A nanobody against a disulfide oxidoreductase

A tryptophan on one of its helices marks the site on our target, a disulfide oxidoreductase. Its broad ring offers a surface to pack against, and its ring NH can donate a hydrogen bond. All structures and effects here are computed: a prediction, not an experiment, decides each outcome.

The target sequence is: MQSTEVEVCIYGAEIVCASCVNLPSSKDTYDWLEAAISRKYPNQPFAITYVDINEPHTDPEKAAFAKRVIEEDLFYPVVVINGEIVGEGNPKLKRVFEEMEKYGFCAS

The starting nanobody is: QLQLVESGGGLVQAGGSMRLSCAASGTIDDMIVGWHRQAPGKQRELVAKILFERTRYDDSVKGRFTISRDNTKNTVYLQMNSLKVEDTAVYYCAAIPLEDPRKQYWGQGTQVTVSS

Numbering runs sequentially along each chain, with no antibody scheme. The target's tryptophan is Trp32, and its helical neighbours include Asp28, Asp31, Ala35 and Arg39, while nearby loops supply Pro24, Asn90 and Lys92. Each mutant changes one binder residue in the running best and is compared with that design.

What does L98M do in the binder's CDR3? It is predicted to strengthen binding. Leucine rests against the target's Pro24 and Trp32; methionine keeps both and also reaches Asp28. Its longer, unbranched chain probably follows this surface more closely while staying nonpolar. This mutant becomes the running best.

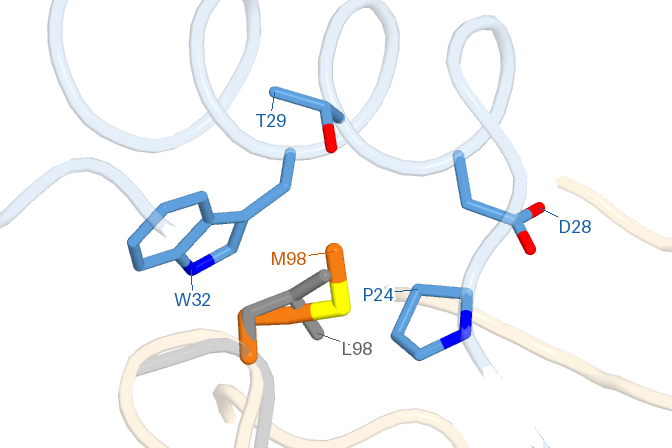
L98M is shown with the old side chain gray, the new one orange, and target Pro24, Asp28, Thr29 and Trp32 blue. Only one of the repeated predictions is pictured each time, with dashes for its possible hydrogen bonds; some don't hold up in repeat predictions, and the text doesn't count them.

What about L51V, in CDR2? Predicted binding is essentially unchanged. Both side chains touch the target's Asp31 and Trp32, so leucine's extra carbon seems dispensable. Added packing elsewhere, of binder Lys49 with target Asp28 and binder Phe52 with target Ala36, brings no clear benefit. Leu51 stays.

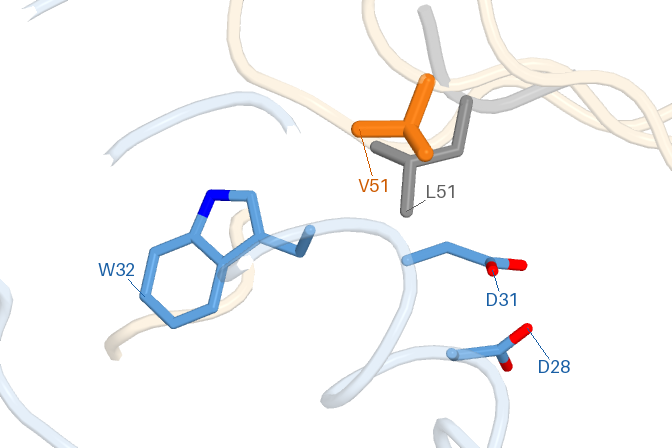
L51V is shown with target Asp28, Asp31 and Trp32.

What happens when E99Q removes a charge from CDR3? The mutation is predicted to weaken binding. Glu99 lies against the target's Trp32 and Lys92, hydrogen-bonds to Lys92 through its own backbone, and bonds to the backbone of Leu93. Glutamine keeps both bonds but trades packing against Lys92 for Leu93. The negative charge may matter beside that lysine, although no salt bridge is modelled. New links from binder Asp29 and Asp30 to target Arg39 and Trp32, respectively, do not compensate.

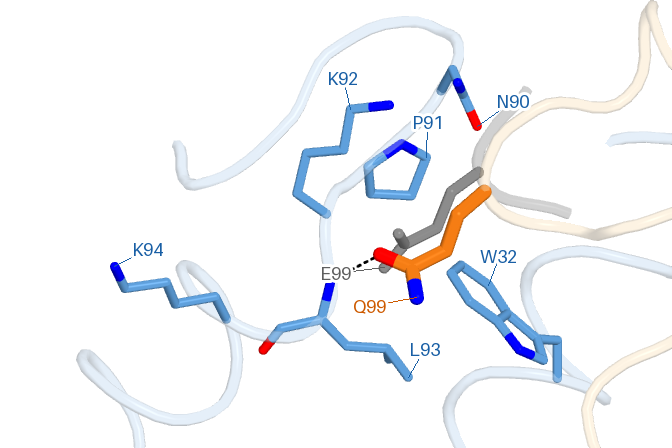
E99Q is shown with target Trp32 and Asn90 through Lys94.

How does proline fare there, in E99P? Binding is predicted to weaken sharply. The mutant cannot be placed reliably on the target, so there are no new contacts to read. Proline may distort the backbone through which Glu99 holds the target's Lys92.

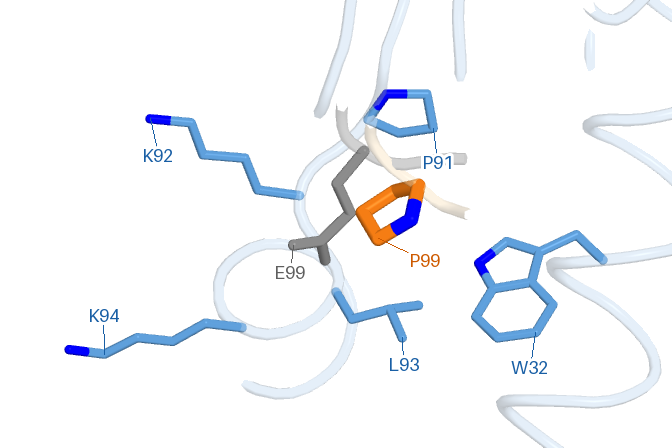
E99P is shown with target Trp32, Lys92 and Leu93.

And an aromatic ring, with E99Y? This is predicted to weaken binding. Tyrosine only grazes the target's Trp32, Asn90 and Lys92, and both of glutamate's hydrogen bonds are gone. A ring near tryptophan apparently does not guarantee useful packing.

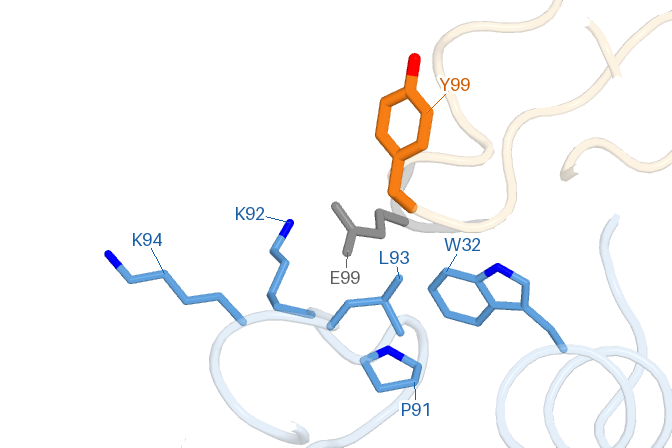
E99Y is shown with target Trp32, Lys92 and Leu93.

Further along CDR3, what comes of P101L? The prediction is much weaker binding. Pro101 sits against the target's Pro24 and Asn90, whereas the leucine mutant yields no trustworthy arrangement. Both residues are nonpolar, which suggests that proline's compact shape or its restraint on the loop is what counts.

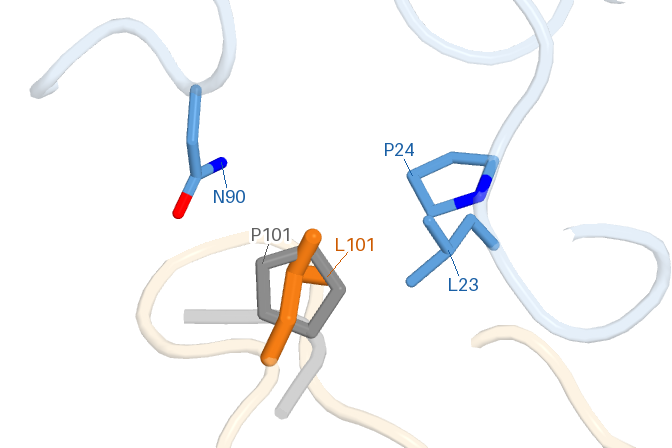
P101L is shown with target Leu23, Pro24 and Asn90.

What if that position takes lysine, in P101K? Binding is predicted to weaken. Lysine still meets the target's Pro24 and replaces the packing against Asn90 with hydrogen bonds to it and to the backbone of Gly89. Meanwhile, binder Gln104 loses its bond to the backbone of target Asn22. The new bonds may not repay the cost of a looser loop.

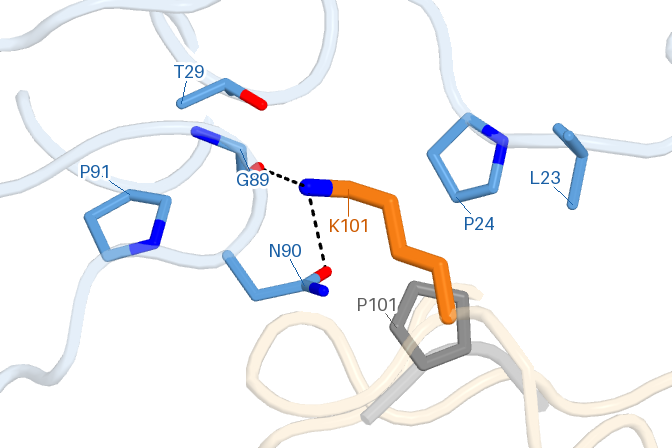
P101K is shown with target Pro24, Gly89 and Asn90.

Back in CDR2, what is the effect of F52V? It is predicted to strengthen binding greatly. Phenylalanine spans the target's Trp32, Ala35 and Arg39, while valine touches only Ala35. Binder Asp30 in CDR1 now packs against and hydrogen-bonds to Trp32, and forms a salt bridge with Arg39. The likely explanation is that removing the ring makes room for this aspartate.

Some contacts go: binder Ile32 leaves target Asp28, binder Leu51 leaves Trp32, and binder Arg54 loses a salt bridge to target Glu34. Even so, F52V joins L98M in the running best.

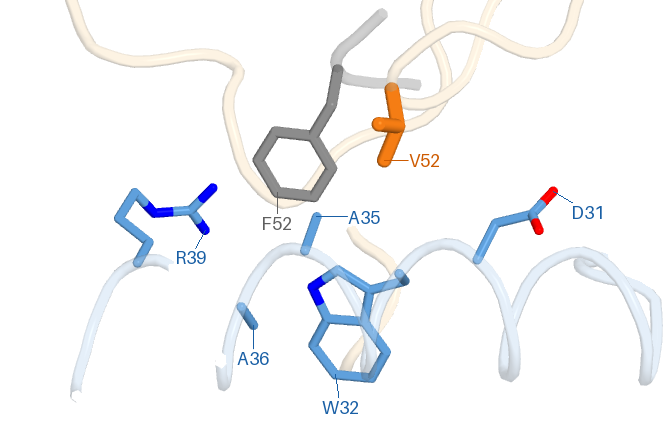
F52V is shown with target Trp32, Ala35 and Arg39.

On this background, how does P101T in CDR3 turn out? It is predicted to weaken binding. Threonine retains the contact with the target's Pro24 but gives up Asn90. Small size alone seems unable to stand in for proline's ring.

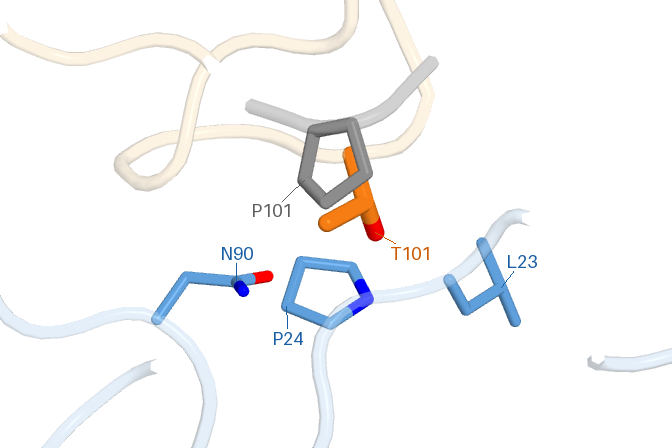
P101T is shown with target Leu23, Pro24 and Asn90.

What does E99W bring to CDR3? Predicted binding weakens greatly. The new tryptophan merely brushes the target's Trp32 and Lys92 and makes neither of glutamate's hydrogen bonds. Binder Ile32 regains target Asp28, but binder Met98 loses the backbone hydrogen bond it makes to target Asn90 in the running best, suggesting that the disturbance spreads along the loop.

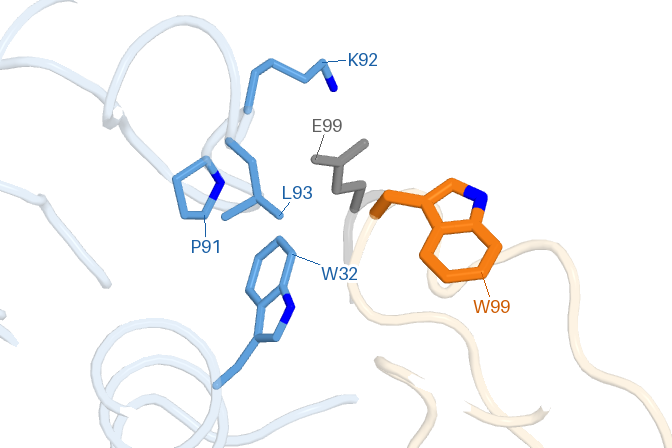
E99W is shown with target Trp32, Pro91, Lys92 and Leu93.

Next door, what follows from the positive charge of M98R? Binding is expected to be far weaker. Met98 fits against the target's Pro24, Asp28 and Trp32, while the arginine mutant has no dependable modelled placement. Despite the acidic Asp28, the two rings probably favor an uncharged partner.

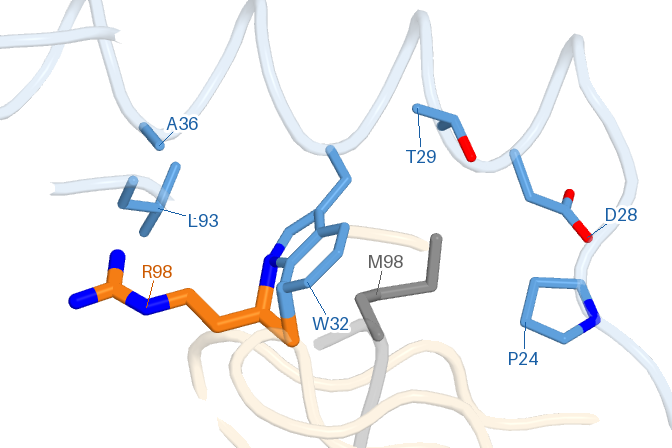
M98R is shown with target Pro24, Asp28 and Trp32.

And the slimmer lysine, in M98K? It too is predicted to weaken binding severely. Lysine holds no consistent contact with the target, losing methionine's packing and backbone bond, and the nanobody sits differently. This again fits a preference for a nonpolar side chain.

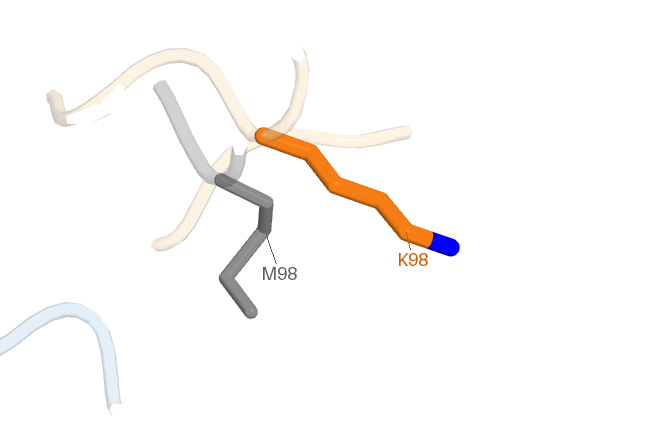
M98K is shown with the previous binder superimposed on the mutant's pose.

Over in CDR1, what does I32Y do? The model predicts far weaker binding. Tyrosine touches the target's Pro24 just as isoleucine does, so its own contacts do not explain the result. Elsewhere, hydrogen bonds disappear between binder Asp30 and target Trp32, and between binder Met98 and target Asn90. The larger ring may shift both loops.

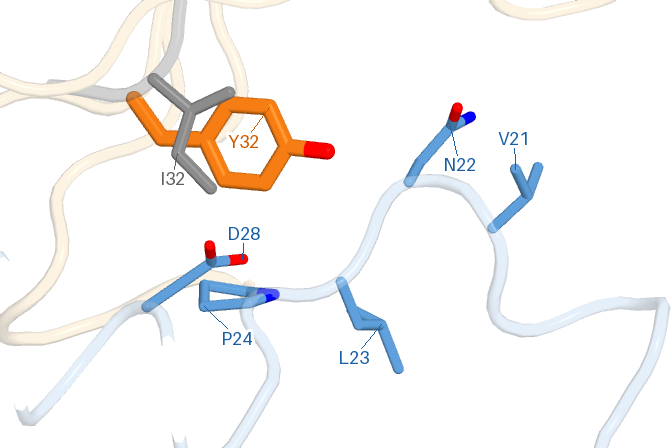
I32Y is shown with target Asn22, Pro24 and Asp28.

How does E99P behave now that the binder carries Val52? Again it is predicted to weaken binding sharply. This time proline can be seen against the target's Trp32, but both of glutamate's hydrogen bonds are missing, as is the bond from binder Met98 to target Asn90. Those losses appear to outweigh new packing of binder Ile32 and Trp106 against target Asp28 and Asn22, respectively.

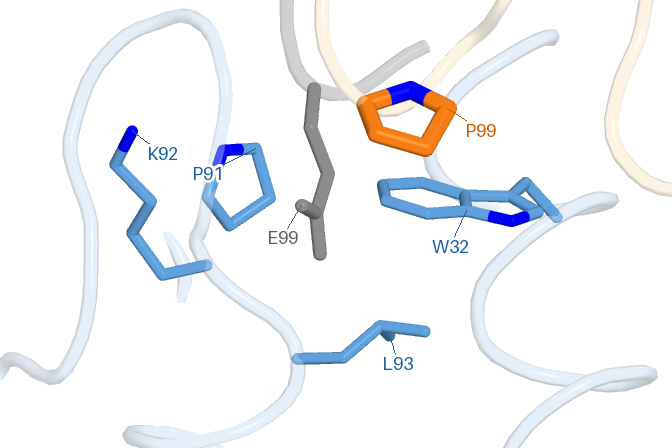
E99P is shown with target Trp32, Pro91, Lys92 and Leu93.

What happens with tyrosine in the CDR3 mutant P101Y? A large weakening of binding is predicted. Tyrosine keeps the target's Pro24 and Asn90 and even adds Leu23, so the contacts offer no explanation. Loss of proline's backbone restraint is plausible and fits all four replacements.

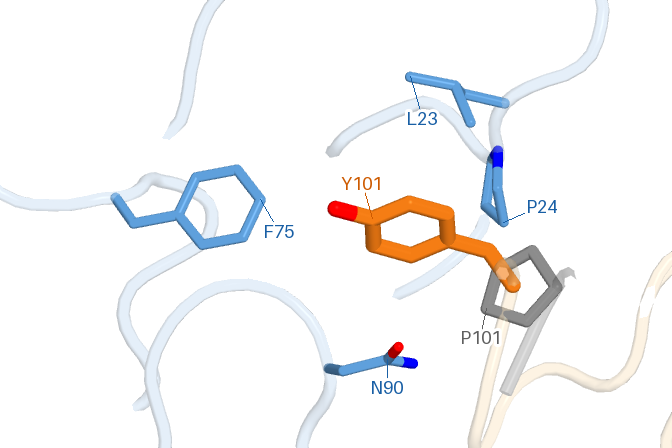
P101Y is shown with target Leu23, Pro24, Phe75 and Asn90.

What about a short polar side chain, with E99T? Binding is predicted to weaken greatly. Threonine preserves packing against the target's Trp32 and the backbone bond to Lys92, but no longer packs against that lysine or bonds to Leu93, perhaps for lack of reach. Binder Met98 loses its bond to target Asn90, while binder Ile32 regains target Asp28.

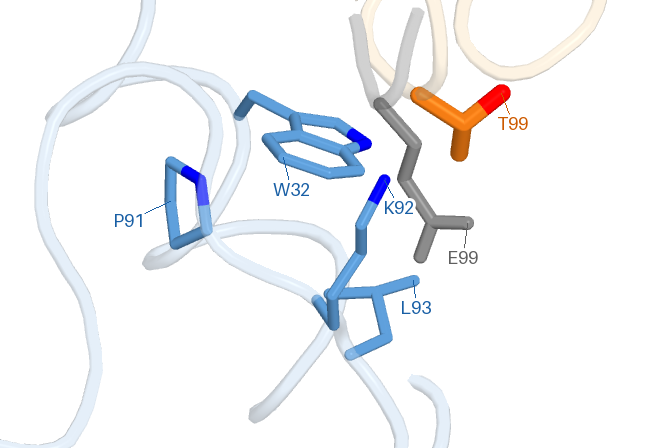
E99T is shown with target Trp32, Lys92 and Leu93.

And a branched nonpolar one, with E99I? This is also predicted to weaken binding greatly. Isoleucine lies against the target's Trp32 and bonds through its backbone to Asn90, losing the links to Lys92 and Leu93. Binder Asp30 and Met98 lose their hydrogen bonds, although binder Ile32 regains target Asp28 and binder Gln104 bonds to the backbone of target Asn22. Glutamate's combination of length and charge seems hard to replace.

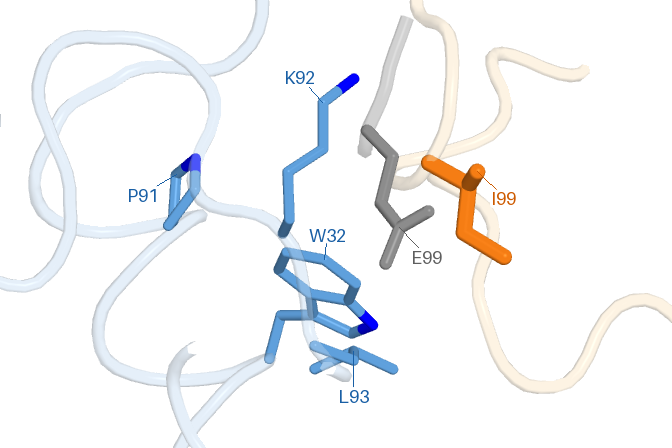
E99I is shown with target Trp32, Lys92 and Leu93.

The best design overall carries L98M and F52V. Its interface is modelled with confidence, and it is predicted to bind much more strongly than the starting nanobody.

Its sequence is: QLQLVESGGGLVQAGGSMRLSCAASGTIDDMIVGWHRQAPGKQRELVAKILVERTRYDDSVKGRFTISRDNTKNTVYLQMNSLKVEDTAVYYCAAIPMEDPRKQYWGQGTQVTVSS

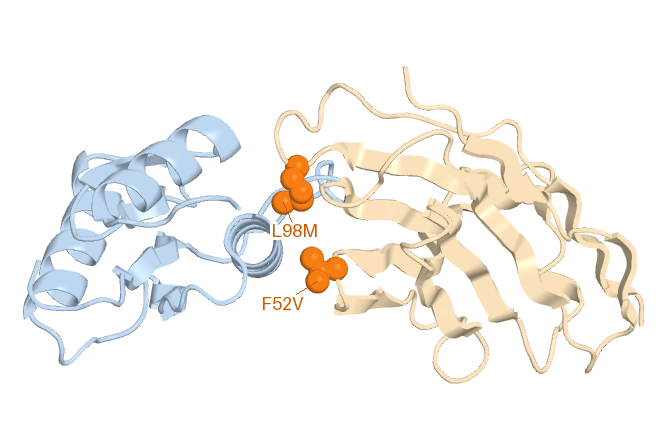
The whole final complex is shown with the target pale blue, the binder pale orange, and the side chains changed by L98M and F52V as orange spheres.

So what does this target want from a binder? In CDR3, the predictions favor a flexible nonpolar methionine at 98 against the target's Pro24, Asp28 and Trp32; glutamate at 99, bonding to the target's Lys92 and Leu93; and proline at 101 against the target's Pro24 and Asn90. In CDR2 they favor a small valine at 52, which appears to let binder Asp30 engage the target's Trp32 and Arg39, while leucine and valine fare alike at 51. Binder Arg54 adds a salt bridge to target Asp31, and binder Ile96 packs against target Asn22, though neither is tested by mutation.

The predictions disfavor positive charge at binder position 98, the bulky rings tried at 32 and 52, and every tested replacement of Glu99 or Pro101. They reward side chains that let their neighbours keep or gain good contacts, even when those side chains touch less of the target themselves.